# Designing a minibinder against a Ycf48/Hcf136-like protein

The target is the photosystem II assembly factor Ycf48/Hcf136-like domain-containing protein from an Ignavibacteria bacterium.

Target sequence: MNLLIRKYLPSKTNLIVPLIIFFSLFKNSESFSQWYVQYYSPNHFTVDVRFINKKIGWACGSSAILKTTNGGNNWFQQNNPTSGYLTQIHPVNDSVVYICGWYVILKTTDGGNNWNIVRVGQDQAPQLDGLWFINEETGWFCGDRVVMRTTNGGNTFIDSTRLSNSTYDIHFKNDSTGVIAGY

Starting binder sequence: DSPYVRAVRDAREGTERVASLLDRIPRSDLPPNLQVVRRALARAGLFVGMLMVIDADGRELARARAPD

Folding the sequences together gives this model.
Amino acid sequence: MNLLIRKYLPSKTNLIVPLIIFFSLFKNSESFSQWYVQYYSPNHFTVDVRFINKKIGWACGSSAILKTTNGGNNWFQQNNPTSGYLTQIHPVNDSVVYICGWYVILKTTDGGNNWNIVRVGQDQAPQLDGLWFINEETGWFCGDRVVMRTTNGGNTFIDSTRLSNSTYDIHFKNDSTGVIAGY
Amino acid sequence: DSPYVRAVRDAREGTERVASLLDRIPRSDLPPNLQVVRRALARAGLFVGMLMVIDADGRELARARAPD
């Protein structure tokens, strides 16, 4: 574990800049992937990467949002309007992308040129660890004893199930059936 | 790895594996068999305390939990 490297980084803002450079250099290497896991706590580094095709993909972690348009050869930082810890990212297509994290949901409709905060009613989002969208409008978020569903792109949410467990991931193989796992 | 990181990693791999099996299991068979699936994940080293299957309308089709 390279926690000693973290001791020399002054703040989250400065950490974001080094992370962008490291992501670009290590995306193409198995050794870099292993080093990245050893360096971060669950909430401080890139914790999710998703591609919509061989060229276009996104990564998120800590408060960083990164995009590639060349298969991970280069990664570019996008502006995150929050300081929340990001946990999962779900690109629906090259324009519409959702991010969740601890007390945050972010949405873009312009390929990440702009990221907007999605509120849950009049409140900030709860602690979220996973999400899945089956199209641009319909999706689920899961987290600390909650699963939330939207059918209108995050404008409103319906609690589908109240849980006694923390949930960490949701996965649909197709648009009809999904699996949620937790602790 | 911390307990949180391990739990997230097990959940992520667990959901992917179970989702890949859903086409092979009729929905009526999910409730009686999901606990068997959860225990099979545990034998494979994926310790998931809860599994839940939902449909596209958000309805719960099955749930399995580890004993308290």

Every structure and binding change described here is a computer prediction, not a measurement.

## 1. M52->L

Does M52->L loosen the binder's hold on the target?

Result: No, the predicted hold is about the same. In the binder's first strand, M52 packs against the target's I180 and forms a backbone hydrogen bond with it. Leucine, similarly nonpolar, does both, although nearby binder residue I54 loses touch with I180. The starting sequence remains the working design.

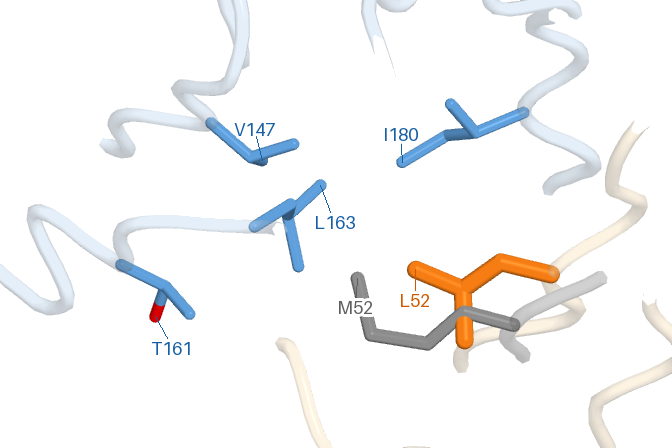
M52->L beside target V147, T161, L163 and I180, with the old side chain gray, the new one orange and target residues blue. Only one of the repeated predictions is pictured each time, with dashes for its possible hydrogen bonds; the description keeps to bonds found in a majority of the models.

## 2. E16->P

How would you describe the impact of E16->P on binding?

Result: Strongly negative, the prediction says. E16, in the binder's first helix, rests against the target's H171. Proline makes no steady contact, and the binder shifts, losing some packing at its R12, T15 and L22. Proline lacks the backbone NH a helix needs, so it probably distorts this one. We keep E16.

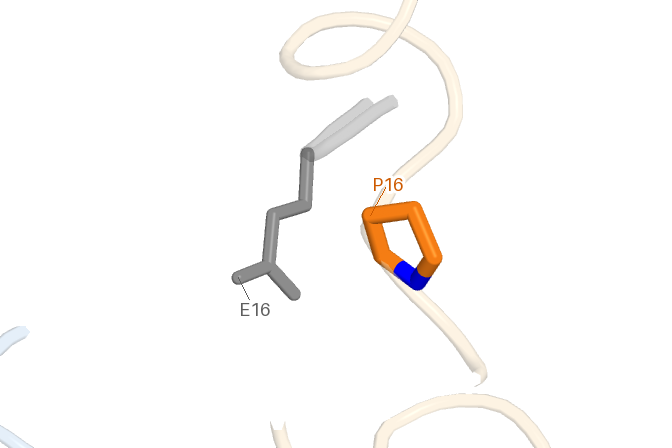
E16->P, with the old binder laid onto the new pose and no target residue close enough to draw.

## 3. M52->R

What happens to predicted affinity with M52->R?

Result: It falls. Arginine keeps the backbone bond and packing with the target's I180, but binder M50 loses contact with target N165. Since leucine is tolerated here, the likely problem is a charge beside a nonpolar surface. Methionine stays.

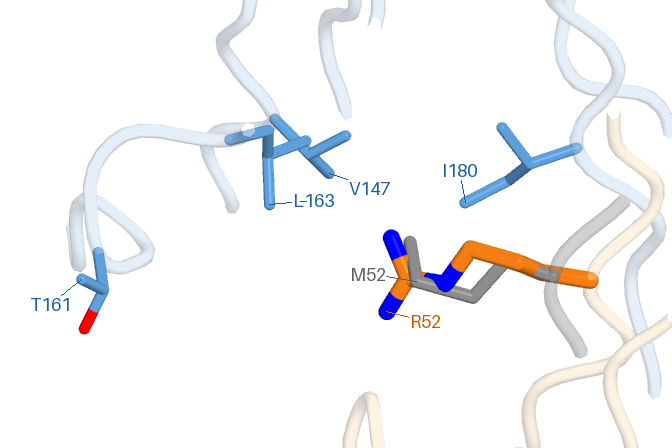
M52->R among target V147, T161, L163 and I180.

## 4. A19->T and L22->Q

Do A19->T and L22->Q weaken the binder's grip?

Result: Yes, the predicted grip is far weaker. In the working design's first helix, A19 lies against the target's H171, and L22 against its T177 and V179. The variant cannot be placed reliably on the target. Polar groups may suit this patch poorly, but neither substitution can be singled out. Both are dropped.

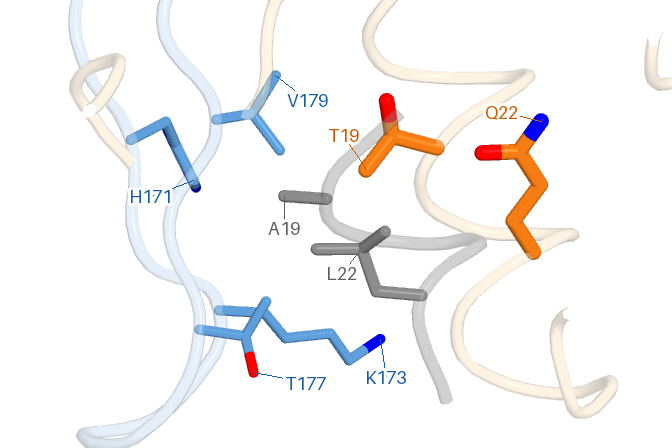
A19->T and L22->Q laid onto the earlier pose, near target H171, K173, T177 and V179.

## 5. S20->N and I54->E

What impact do S20->N and I54->E have on binding?

Result: A large negative one is predicted. In the binder's helix, N20 hydrogen-bonds to the target's K173, which serine only grazed. In its strand, I54 nestles against target W140, F172, G178 and I180. Glutamate hydrogen-bonds to W140 but gives up packing on W140, F172 and G178, and the pose moves. A charge in this hydrophobic pocket is the likelier culprit. Neither change is kept.

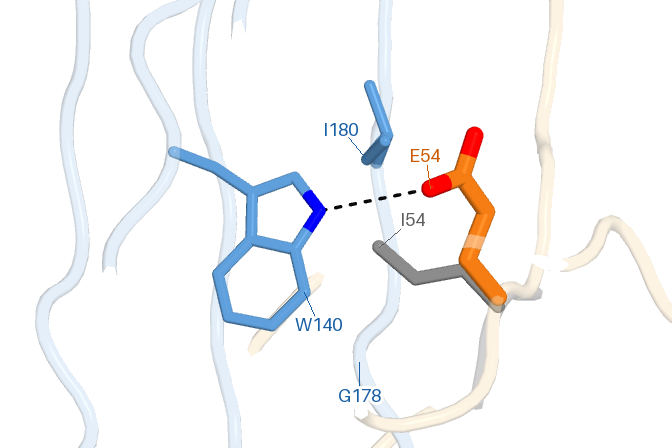
I54->E near target W140, G178 and I180, with the old binder laid onto the new pose.

## 6. R65->Q

How does predicted affinity respond to R65->Q?

Result: It holds steady. R65, in the binder's second strand, hydrogen-bonds to the target's S164, while glutamine bonds to neighboring N165 instead. One polar contact appears to stand in for the other. The working design keeps arginine.

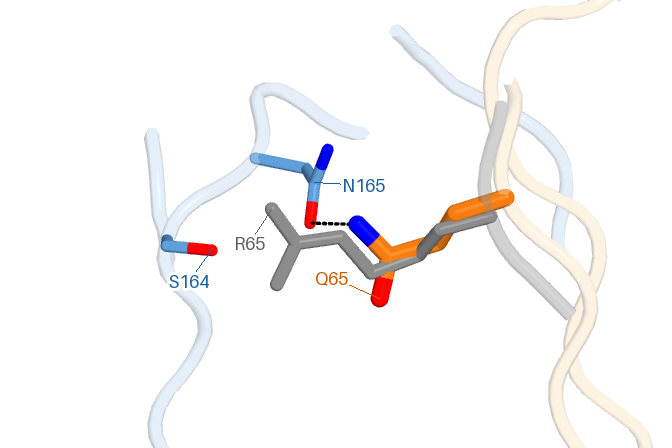
R65->Q beside target S164 and N165.

## 7. D1->E and A11->N

Is the hold on the target reduced by D1->E and A11->N?

Result: Yes, the predicted hold is greatly reduced, and no dependable pose emerges. The binder's D1 has no lasting target contact, whereas its helical A11 sits against target Y168 and A181. That points toward asparagine being too large or polar for the spot, though the pair is not separated. Both are discarded.

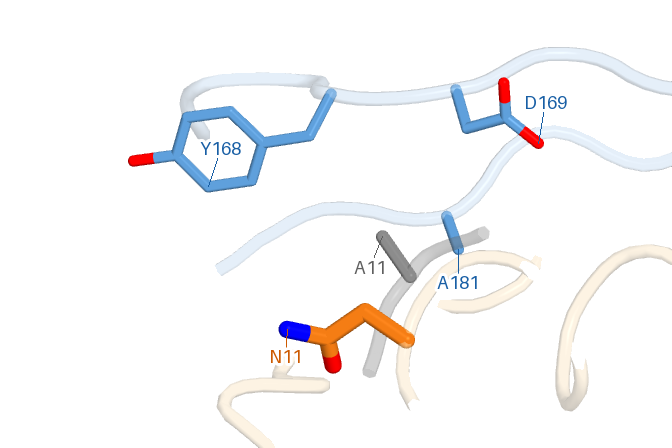
A11->N laid onto the earlier pose, near target Y168, D169 and A181.

## 8. F47->R

How would you describe the effect of F47->R on binding?

Result: Positive, according to the prediction. F47, in the loop before the binder's first strand, has no steady target contact, and arginine just brushes the target's Y183. Binder A19 gains packing on target K173 and binder M50 on target G182, while binder R12 loses it on target Q88. These small changes don't clearly explain the gain. This variant becomes the working design.

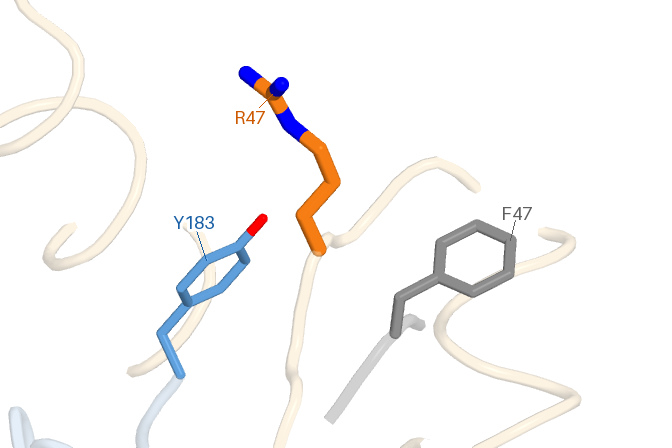
F47->R next to target Y183.

## 9. L22->F

What change in predicted affinity follows L22->F?

Result: Predicted affinity falls. The binder's L22 packs on target T177 and V179. Phenylalanine keeps T177 but trades V179 for K173, and neighboring binder residue D23 loses a hydrogen bond to target N174. The ring may be too bulky to settle where leucine does. L22 stays.

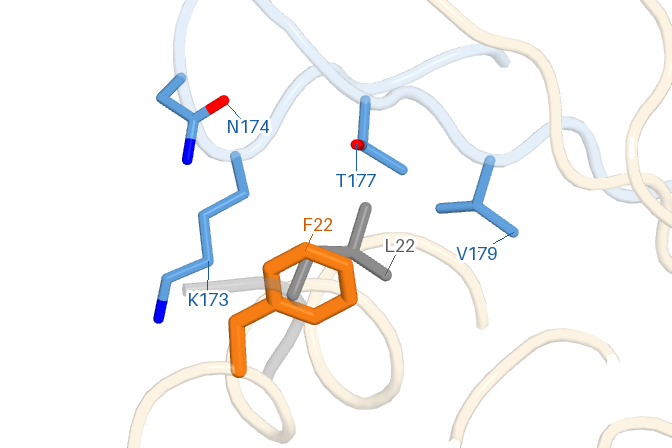
L22->F among target K173, N174, T177 and V179.

## 10. A7->L and E13->Y

Do A7->L and E13->Y loosen the hold?

Result: No, the predicted hold is essentially unchanged. Both lie in the binder's first helix. Leucine keeps alanine's contact with target Y168 and reaches Y183, while position 13 makes no steady contact either way. The pose shifts and binder A19 and D23 lose contacts, so gains and losses may cancel. Neither substitution is carried forward.

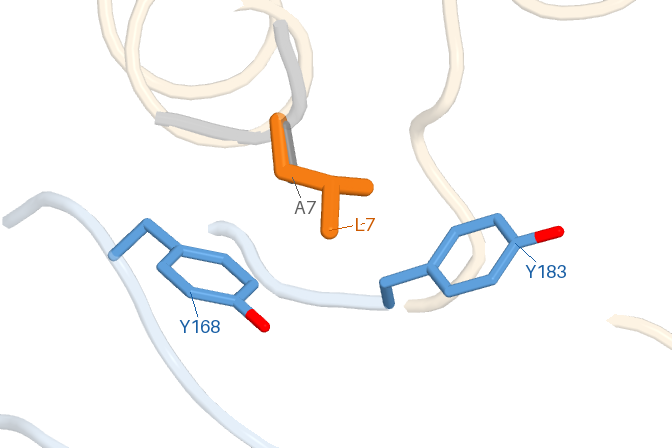
A7->L against target Y168 and Y183.

## 11. E13->Q and D55->T

What is the impact of E13->Q and D55->T on binding?

Result: Negligible, by the prediction. The binder's Q13 only skims the target's K7. At the binder's strand position 55, aspartate and threonine both graze target W140 and S176. Such marginal contacts probably contribute little, and the working design stands.

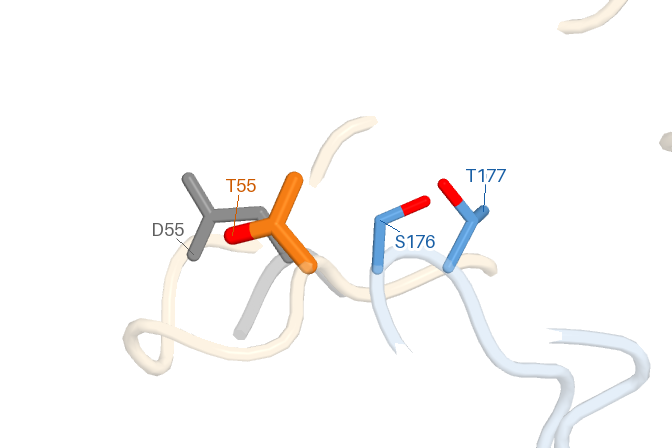
D55->T near target S176 and T177.

## 12. E16->P

How does predicted affinity change with E16->P, now alongside R47?

Result: It falls steeply. Position 16 again loses the target's H171 and the binder shifts. This time its Y4 loses contacts with target W102, D129 and Y168, and new polar contacts elsewhere don't compensate. The same outcome in both backgrounds supports the idea of a disturbed helix. Proline is rejected.

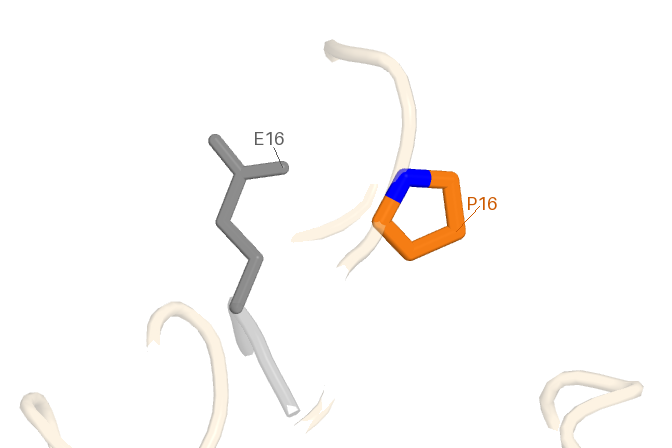
E16->P, with the old binder laid onto the new pose and no target residue within drawing range.

## 13. R12->Y and A56->K

Do R12->Y and A56->K reduce the binder's grip?

Result: Yes, the predicted grip drops sharply. From the binder's helix, R12 hydrogen-bonds to the backbone of target V47 and T87 and packs on D169. Tyrosine keeps none of this. In the binder's loop, K56 retains alanine's contacts with target S176 but loses a backbone bond to R149. The pose moves, and binder Y4 loses its hydrogen bonds too. Losing arginine's long reach plausibly matters most, though lysine may contribute. Both are left behind.

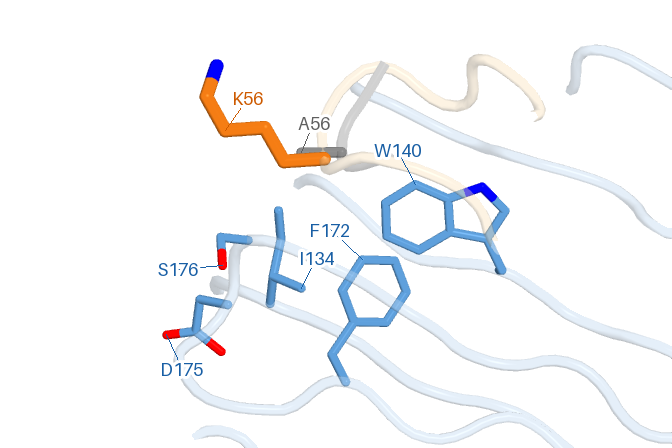
A56->K near target I134, W140, F172, D175 and S176.

## 14. G49->A and R63->K

How would you describe the effect of G49->A and R63->K?

Result: Negligible for predicted binding. In the binder's first strand, alanine preserves glycine's backbone bond to target G182 and adds packing on Y183. In its second, lysine skims target L163 just as arginine does. The strand pairing seems to accommodate a methyl group, but the working design is unchanged.

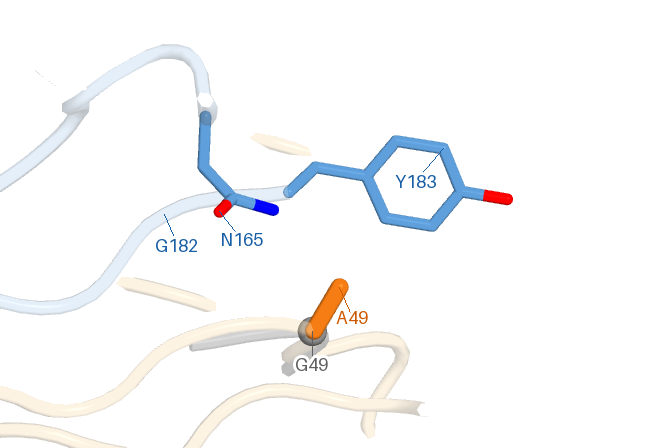
G49->A beside target N165, G182 and Y183.

## 15. A19->I and D57->S

What happens to predicted affinity with A19->I and D57->S?

Result: It rises. The binder's A19 touches target H171 and K173, and isoleucine extends that to F172 and V179. Nearby, binder L22 trades V179 for K173, and binder E16 leaves H171. In the binder's loop, S57 keeps aspartate's backbone bond to target R149. Fuller hydrophobic packing at 19 is a plausible explanation, but serine may share the credit. Both substitutions join R47 in the working design.

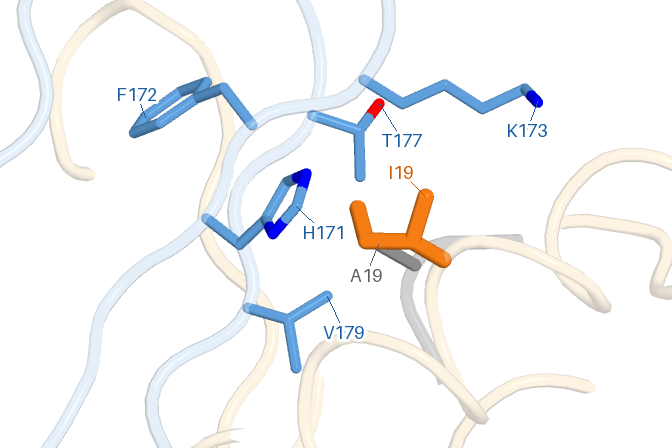
A19->I against target H171, F172, K173, T177 and V179.

## 16. A11->L

Does A11->L weaken the hold on the target?

Result: Yes, the predicted hold is much weaker, with no reliable placement of the binder. Its A11 fits against target Y168 and A181. The variant containing N11 also fared badly, so with polar and nonpolar replacements alike, lack of room is the likely explanation. Alanine stays.

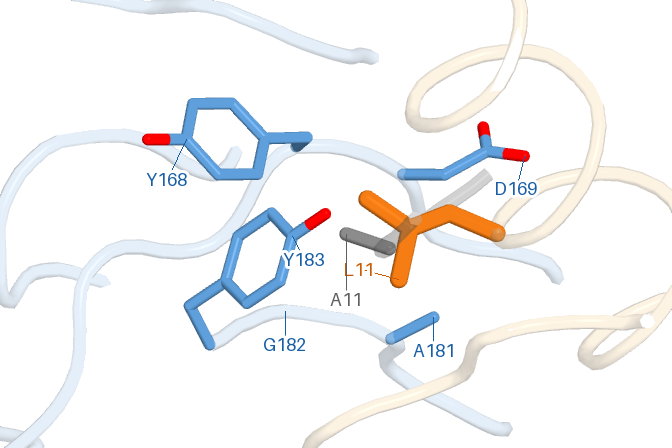
A11->L laid onto the earlier pose, among target Y168, D169, A181, G182 and Y183.

## 17. D23->Q

What impact does D23->Q have on binding?

Result: A strongly negative one is predicted. In the working design, helix residue D23 forms a salt bridge with the target's K173. Neutral glutamine hydrogen-bonds to target T177 instead, the pose shifts, and binder A56 and R65 lose contacts. The charge pair probably helps position this end of the helix. We keep D23.

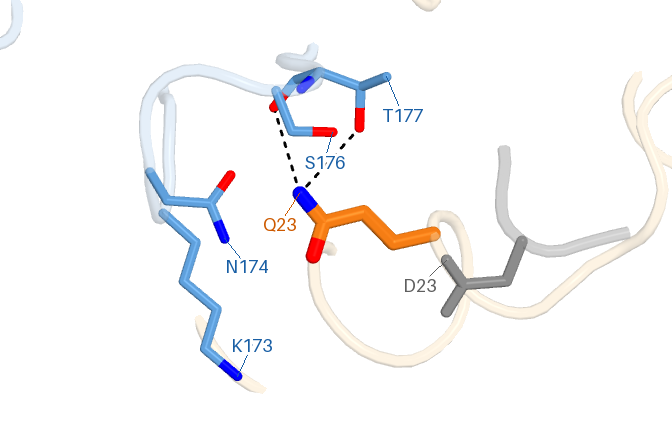
D23->Q near target K173, N174, S176 and T177.

## 18. Y4->A and R9->L

How does predicted affinity respond to Y4->A and R9->L?

Result: It falls a long way. Near the start of the binder's helix, Y4 hydrogen-bonds to target W102 and D129 and packs against both, as well as Y168. Binder R9 only brushes target S11 and K12. Neither replacement makes steady contact, and as the binder moves, its R12 loses its bonds to the target backbone. Removing the tyrosine is the likelier cause, though it isn't tested alone. Neither change is adopted.

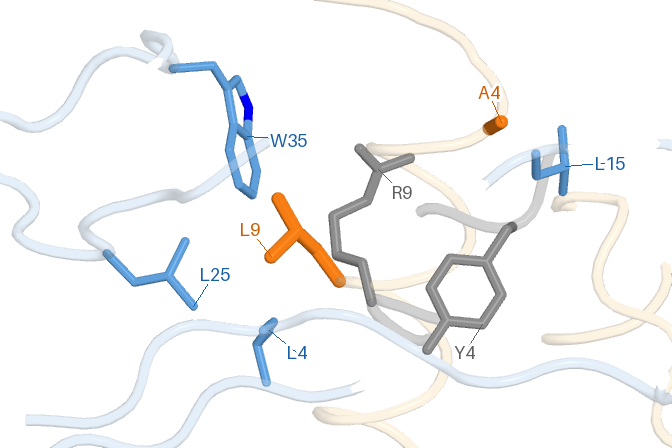
Y4->A and R9->L, with the old binder laid onto the new pose and target L4, L15, L25 and W35 drawn.

## What this target wants from a binder

The best design is variant 15, which carries F47->R, A19->I and D57->S. It is predicted to bind far better than the starting design, with a confidently modelled interface.

Final binder sequence: DSPYVRAVRDAREGTERVISLLDRIPRSDLPPNLQVVRRALARAGLRVGMLMVIDASGRELARARAPD

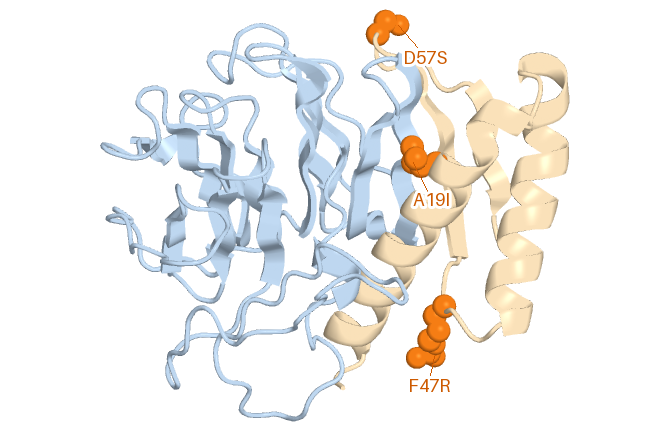
The final complex, with the target pale blue, the binder pale orange and the changed side chains as orange spheres.

Along the binder's first helix, the predictions favor a tyrosine at 4 to pack and hydrogen-bond around target W102 and D129, a small alanine at 11 against Y168 and A181, and an arginine at 12 to reach the target's backbone. Binder T15 bonds to target D169 throughout the start and final models, but is never varied. Farther along, they favor branched hydrophobic side chains at 19 and 22, and an aspartate at 23 facing target K173. The evidence for 4, 12 and 19 comes from paired substitutions.

The binder's first strand pairs backbone to backbone with target G178, I180 and G182. Here the predictions favor methionine or leucine at 52 and a hydrophobic side chain at 54, with arginine preferred to phenylalanine at nearby 47. Binder positions 7, 13, 49, 55, 63 and 65 tolerate the changes tried, without predicted gain.

The predictions argue against proline at binder position 16, extra bulk at 11, phenylalanine at 22, losing the charge at 23, and charged side chains at 52 or, less certainly, 54.